# Mutating a nanobody against a Parabacteroides distasonis sigma factor

Our target is a sigma factor from Parabacteroides distasonis, possibly a single domain of it: MGVFVRDIKGLLESVSVDNRGAFERFYNLYYDQVFRFAYYCLGEKEACREVVTDVFFSVWQSRKRLKDIDNIDTYLLFPYVTSLFVFKQGIKT

Our starting binder is a nanobody, numbered sequentially along its chain: QVQLVESGGGSVQAGGSLRLSCAASGQTSGILLLGWFRQAPGKEREGVAALFTGDGTTYYADSVKGRFTVSLDNAKNTVYLQMNSLKPEDTALYYCAALYRLRGVTGRRGLYSYWGQGTQVTVSA

Predicted starting complex, target first:
């Protein structure tokens, strides 16, 4: 049984037209990848949960663009990667 | 501490190429991500490209994918941004940034970002 998403383009198209069920499936499909990358960077689970929530919220807010994405893995992580530079900038210890 | 110094900016005609350099010095072994950002007049700073030092994975903004390439020379602690097929809308002040992870048993753990002063890129029609 092929458990890998073979129609990711179709899923993204559904999300782009406000299909919340499709977004839930998208979230579940990519949650672990985003969390593991965040955890590698941050080293703390609670901070990772907050960042992951922010990443997926941003994906939903920009969902109209999802149908035009050639490579979702790269696209998904780029906003997260750039947000790490901005949200953590200037914290003094 | 990490210090970043950009160079390689300049003026070029549309369709041309430029290569930006960012030399990192100081405690560079803790850098997780190296990135390029840009800011055009009247616009917010935006991410352009990034490189994960752990495995070399690269990330690009949609607007530059296929035209820009980020790479790292570990021996020189220098990250590059090769910019090809430049367009007038690429005109901006380009910044190098490093995301540094402080690890330790003390209370100073966390992520810190360090920014260069920027190098100007101007692309004329």
């Amino acid at each position: 049984m092929g458990v890998f998403v073979r129609d990711i383009k179709g899923l993204l198209e559904s999300v782009s037209v406000d299909n919340r069920g499709a977004f839930e499936r998208f979230y579940n499909l990519y949650y672990d990848q985003v969390f593991r990358f965040a955890y590698y960077c941050l080293g703390e689970k609670e901070a990772c949960r907050e960042v992951v929530t922010d990443v997926f919220f941003s994906v939903w807010q920009s969902r109209k663009r999802l149908k035009d994405i050639d490579n979702i893995d790269t696209y998904l992580l780029f906003p997260y990667v750039t947000s790490l530079f901005v949200f953590k900038q200037g914290i003094k210890t | 501490q990490v210090q970043l110094v950009e160079s390689g900016g300049g003026s070029v005609q549309a369709g041309g190429s430029l290569r930006l350099s960012c030399a990192a010095s100081g405690q560079t072994s803790g850098i997780l991500l190296l990135g390029w950002f840009r800011q055009a007049p009247g616009k917010e700073r935006e991410g352009v490209a990034a490189l994960f030092t752990g495995d070399g994975t690269t990330y690009y903004a949609d607007s530059v994918k296929g035209r820009f390439t980020v790479s790292l020379d570990n021996a020189k602690n220098t990250v590059y941004l090769q910019m090809n097929s430049l367009k007038p809308e690429d005109t901006a002040l380009y910044y190098c940034a490093a995301l540094y992870r402080l690890r330790g048993v003390t209370g100073r753990r966390g992520l810190y970002s360090y920014w260069g002063q920027g190098t100007q890129v101007t692309v004329s029609a």

Every structure and binding outcome here comes from prediction, and none from measurement.

## CDR3 and the neighbouring loops

We begin in the binder's CDR3 with L99->F/R101->L. The starting design has no reliable pose, so we cannot say what its residues touch. When introduced, the pair is predicted to impair binding. The pose stays uncertain, and the start remains the running best.

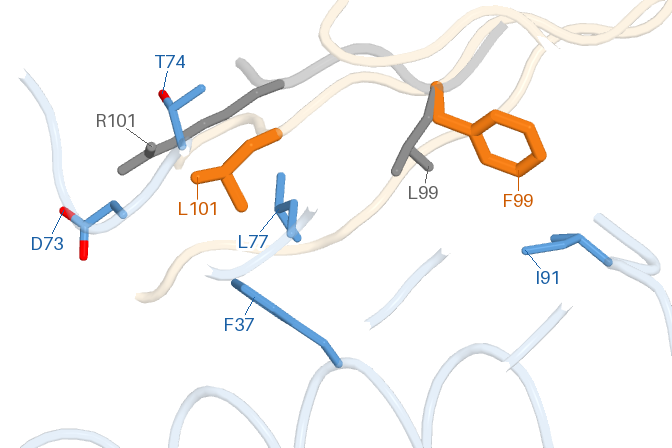
L99->F/R101->L near target F37, D73 and L77, with the old binder overlaid on the new pose, old side chains gray, new ones orange and target residues blue. Here and below, any dashes link polar atoms that lie close in one sampled model; some don't hold up in repeat predictions, and the text doesn't count them.

Now take R101->L alone, trading a charged side chain for a hydrophobic one. Predicted affinity turns out lower. Arginine may offer something leucine cannot, but no trustworthy pose tells us what.

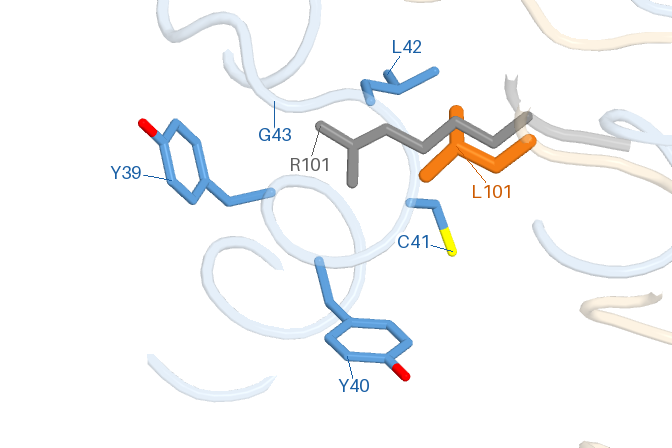
R101->L near target Y39, Y40 and L42.

F52->Y/R101->F adds a hydroxyl in CDR2 and a ring in CDR3. Edited this way, the binder is expected to bind less strongly. Again we have no dependable contacts to explain it.

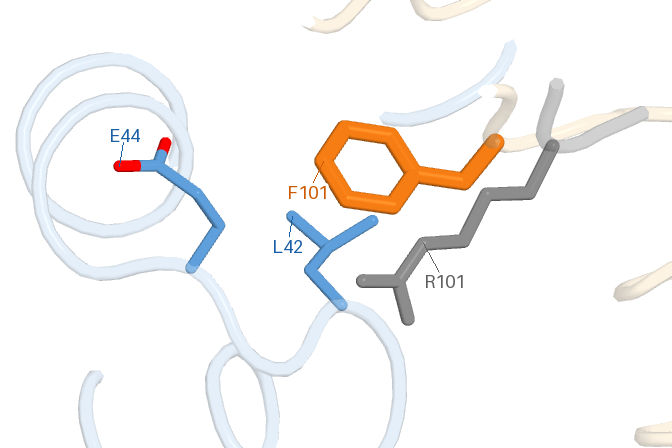
R101->F near target L42 and E44, with the old binder overlaid on the new pose.

R101->L/R108->F removes two positive charges from CDR3. Together, these mutations impair modelled binding. The pose is unresolved, and since R101->L loses on its own, we cannot single out the phenylalanine.

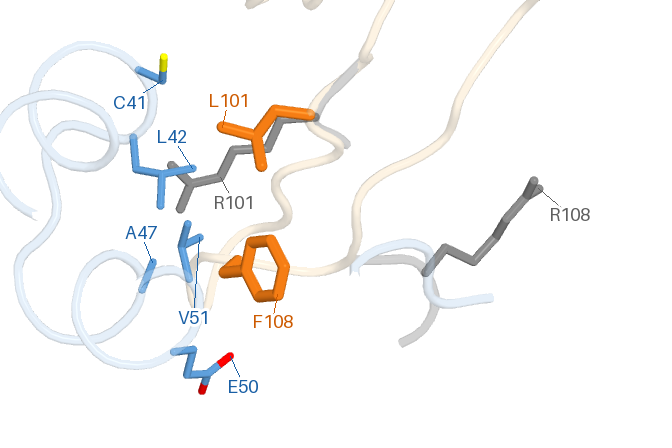
R101->L/R108->F near target C41, L42 and E50, with the old binder overlaid on the new pose.

L33->V/A50->D/F52->R/L99->K reaches all three loops and turns three nonpolar positions into charges. Computed affinity comes out lower. Such charges could be costly to bury, though without a settled pose that is a guess.

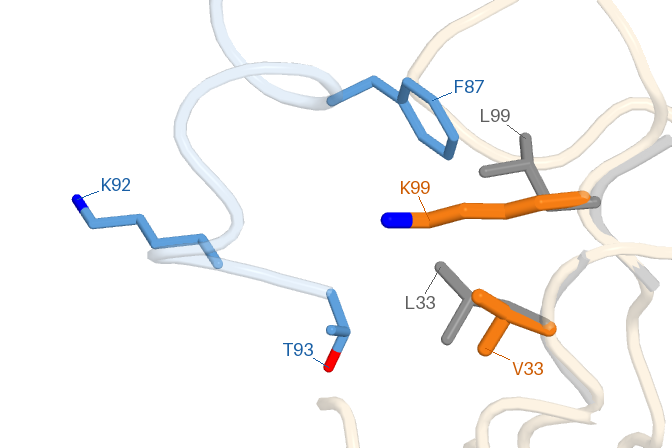
L33->V and L99->K near target F87, K92 and T93, with the old binder overlaid on the new pose.

L111->Q puts a polar amide in place of a CDR3 leucine. With it, the binder is predicted to bind less strongly. Hydrophobic character may matter here, although the placement remains uncertain.

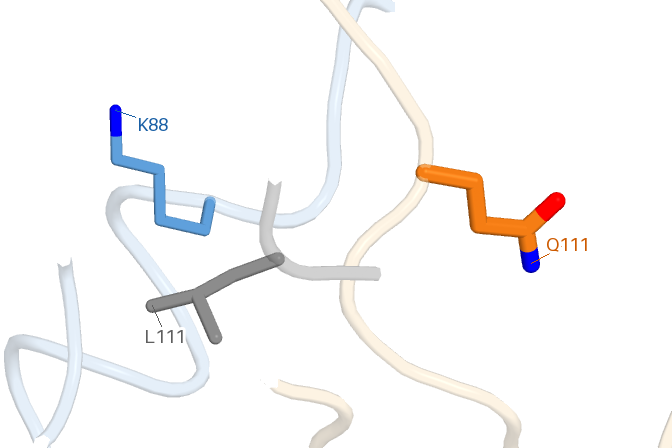
L111->Q near target K88, with the old binder overlaid on the new pose.

L99->N/L111->T/Y112->F/S113->D makes CDR3 more polar overall. When introduced, the set is expected to impair binding. No clear pose emerges to separate its mutations.

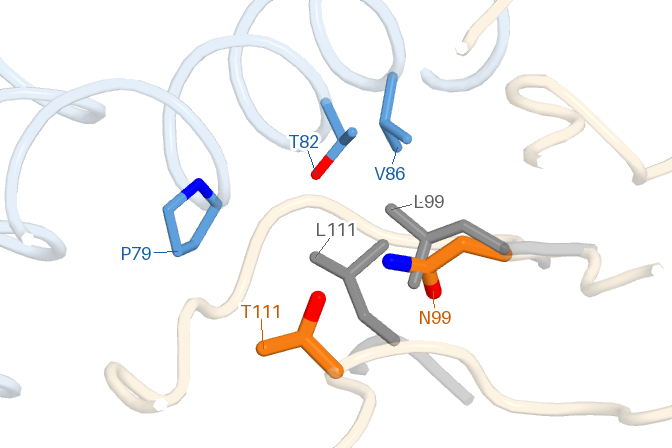
L99->N and L111->T near target P79, T82 and V86, with the old binder overlaid on the new pose.

L34->G strips a side chain from CDR1. Predicted affinity following this mutation is lower. Glycine might loosen the loop, but we have no reliable complex to check.

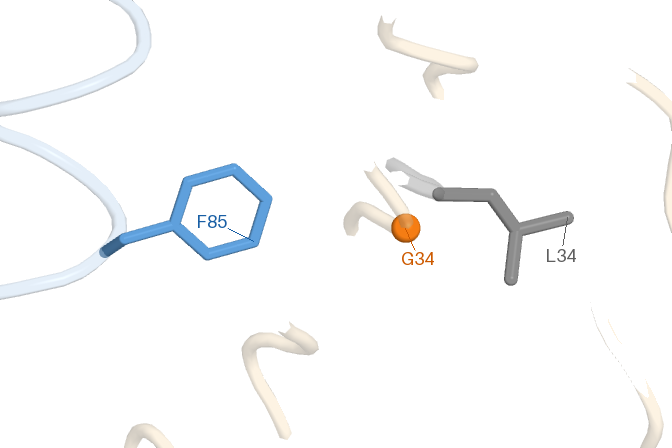
L34->G near target F85.

A98->F/R101->V/Y112->K/S113->Y redistributes bulk and charge along CDR3. So edited, the binder is modelled to bind less strongly, for reasons the uncertain pose leaves open.

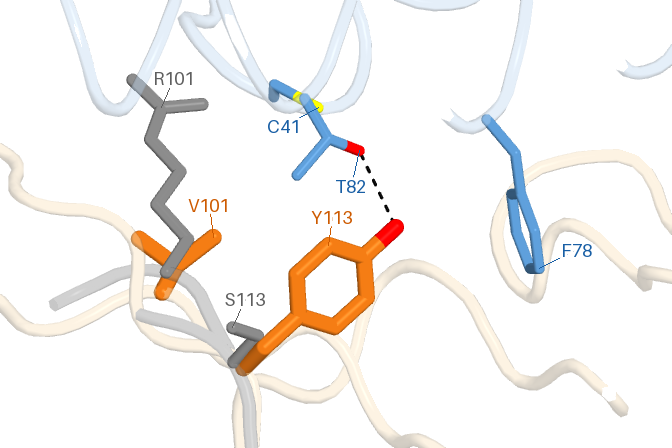
R101->V and S113->Y near target C41, F78 and T82, with the old binder overlaid on the new pose.

Y112->Q, again made on the starting design, replaces a CDR3 ring with a flexible amide. This mutation greatly improves predicted binding, and the variant becomes the running best. We now have a pose to read, yet binder Q112 makes no lasting contact with the target. The effect is probably indirect: perhaps tyrosine favors a loop shape that docks poorly.

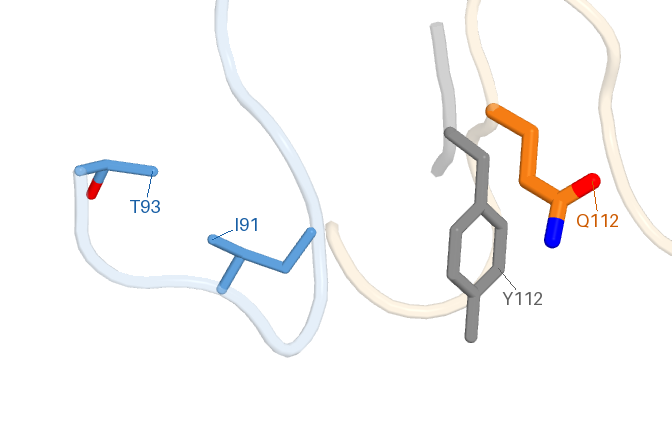
Y112->Q near target I91 and T93.

## The loops against the target's aromatic face

Carrying Y112->Q forward, we try A50->L/F52->N in CDR2. Binder A50 only grazes target V81, while binder F52 rests against target F37 and Y40. Computed affinity turns out higher, and both mutations join the running best.

Binder L50 now reaches target F85. Binder N52, T53 and the backbone of L32 all gain hydrogen bonds to target Y40, while binder L33 leaves target V81 and binder W115 leaves target V86. Plausibly, leucine fills hydrophobic space and the smaller asparagine lets the loops settle around the tyrosine, but we cannot divide the credit.

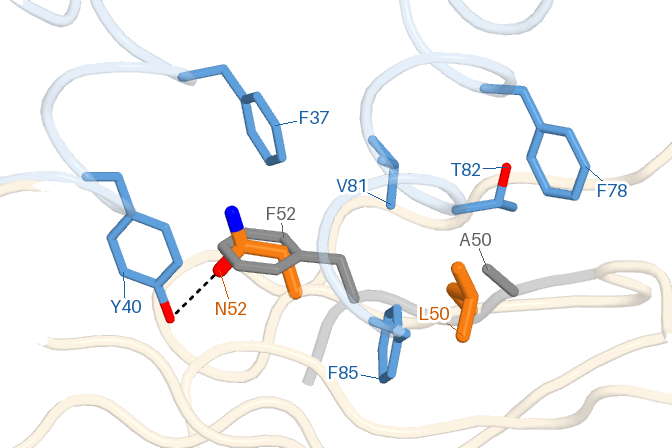
A50->L/F52->N near target F37, Y40, V81 and F85.

Next is G54->L/R101->I. The backbone of binder G54 hydrogen-bonds to target Y40, and binder R101 hydrogen-bonds to that tyrosine's backbone. With these mutations, the binder is expected to bind far less strongly, so we keep the running best.

Both new side chains lie against target Y40, but both original bonds disappear, as do the bonds from binder L32 and N52. Hydrophobic contact seems a poor substitute for this polar network. That fits the earlier losses involving R101, although the glycine mutation may contribute too.

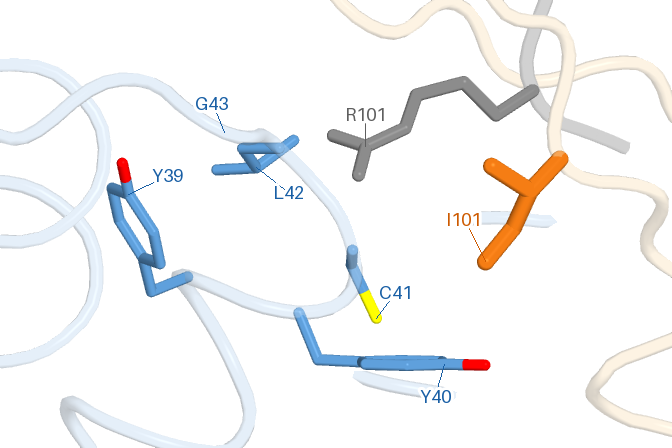
R101->I near target Y39, Y40 and L42.

L33->V shortens a CDR1 residue that leans on target F37 and F85. When introduced, it has essentially no effect on predicted binding, and we do not adopt it. Valine keeps target F85 and swaps target F37 for V81, while binder L50 picks up target F78. Either aliphatic side chain appears to suit this hydrophobic patch.

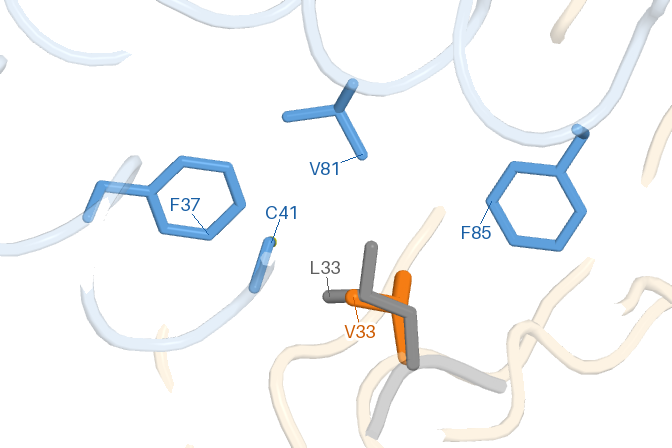
L33->V near target F37, V81 and F85.

Now consider L32->V/L33->V/L34->N/R108->L. Binder L32 touches target Y40 and C41, with a backbone bond to that Y40, and binder L33 sits against target F37 and F85. Binder L34 has no stable partner, and binder R108 lies against target F87. Modelled affinity turns out higher, and all four mutations enter the running best.

The valines preserve the leucines' packing, and binder N34 just brushes target F85. Binder L108 meets target L42 and makes a backbone bond to target K88, while binder L111 also gains target L42. Positions 32 and 52 of the binder lose their bonds to target Y40, so the new hydrophobic cluster around target L42 may outweigh them. No single mutation can claim the gain.

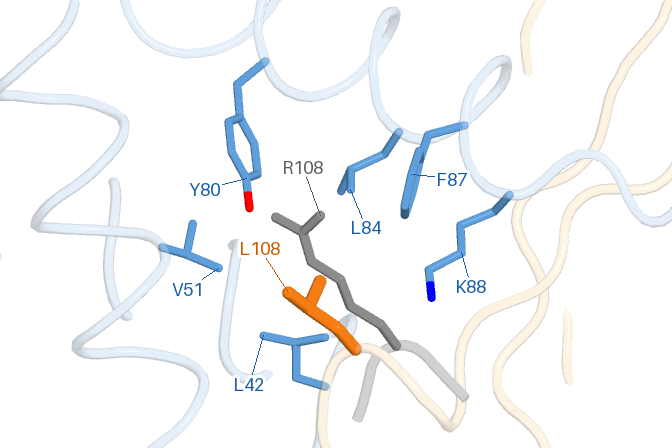
R108->L near target L42, F87 and K88.

## Around target F85, L42 and Y40

We turn to L50->A/G107->S. Binder L50 nestles among target F78, V81, T82 and F85, and binder G107 pairs backbone to backbone with target L42. Edited this way, the binder is predicted to bind far less strongly, and the running best stands.

Serine keeps the backbone bond, whereas alanine retains only target F78. Lost packing at position 50 is the likelier cause, although we cannot rule out a cost from the serine.

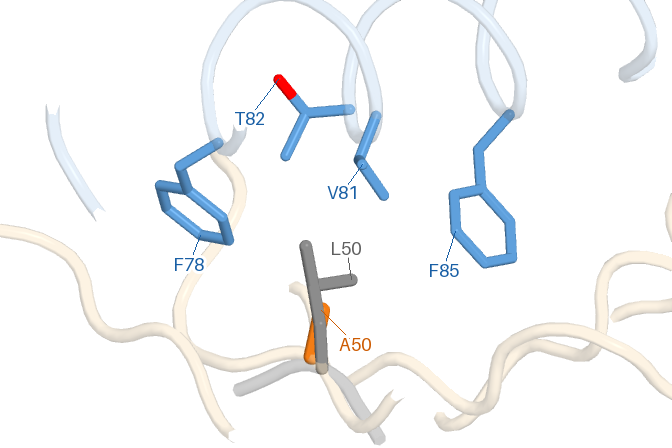
L50->A near target F78, V81, T82 and F85.

L99->G removes a CDR3 side chain that presses against target F85. This mutation severely impairs computed binding, so we leave it behind. Glycine hardly reaches the ring. Farther along the loop, binder T106 loses its bond to target E44, binder S113 loses its bond to the target Q89 backbone, and binder L111 slips from target K88 to L84. The leucine probably both covers target F85 and braces CDR3.

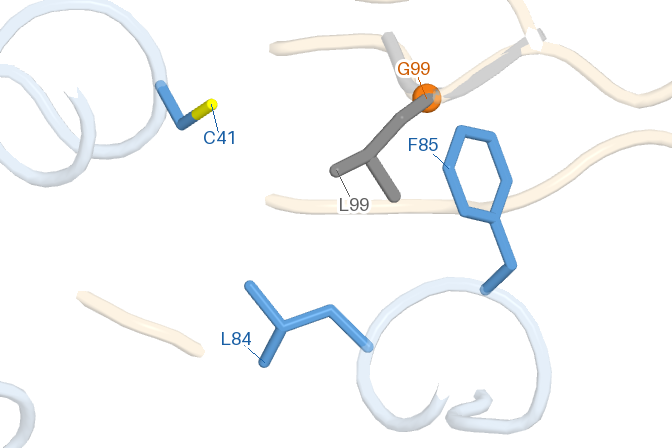
L99->G near target C41, L84 and F85.

T53->R lengthens a CDR2 residue that hydrogen-bonds to target Y40. Predicted affinity is about unchanged, and we keep the threonine. Arginine loses the bond and only skims the tyrosine, suggesting that this particular bond is dispensable.

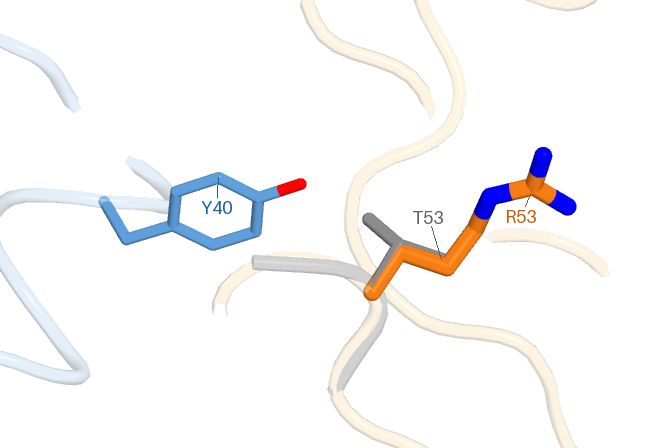
T53->R near target Y40.

## The interface as a whole

The overall best carries L32->V/L33->V/L34->N/A50->L/F52->N/R108->L/Y112->Q. It is predicted to bind far better than the start, with an interface modelled at moderate confidence.

Its sequence is: QVQLVESGGGSVQAGGSLRLSCAASGQTSGIVVNGWFRQAPGKEREGVALLNTGDGTTYYADSVKGRFTVSLDNAKNTVYLQMNSLKPEDTALYYCAALYRLRGVTGLRGLQSYWGQGTQVTVSA

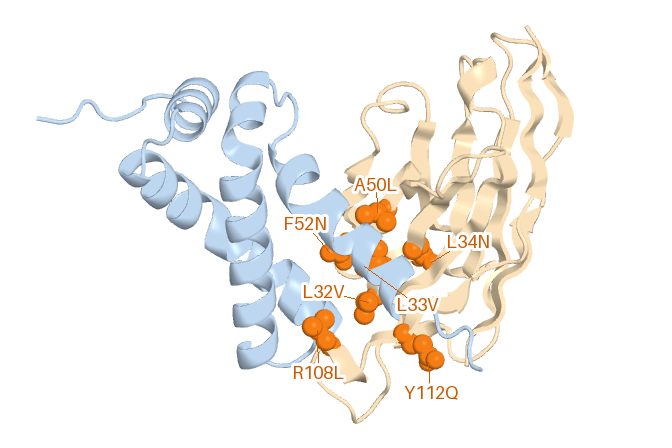
The whole final complex, with the target pale blue, the binder pale orange and the side chains that differ from the start as orange spheres.

So what does this target want? The predictions favor hydrophobic cover for its helical face, especially F78, V81, T82 and F85. Binder L50 and L99 appear central, supported by valine or leucine at 33 and by the binder's aromatic F37, Y59 and W115.

Around target Y40, they favor keeping binder G54 and R101 for their hydrogen bonds, with a compact N52 alongside. Binder position 53 is more forgiving. Around target L42 and K88, they favor leucines at binder 108 and 111, flanked by bonds from binder T106 to target E44, binder G107 to the target L42 backbone, and binder S113 to the target backbone at F85, K88 and Q89. At binder 112, they strongly prefer glutamine to tyrosine, even without a steady contact.

The predictions argue against shrinking binder L99 to glycine or making R101 hydrophobic, and, less directly, against cutting L50 back to alanine or putting bulk at G54.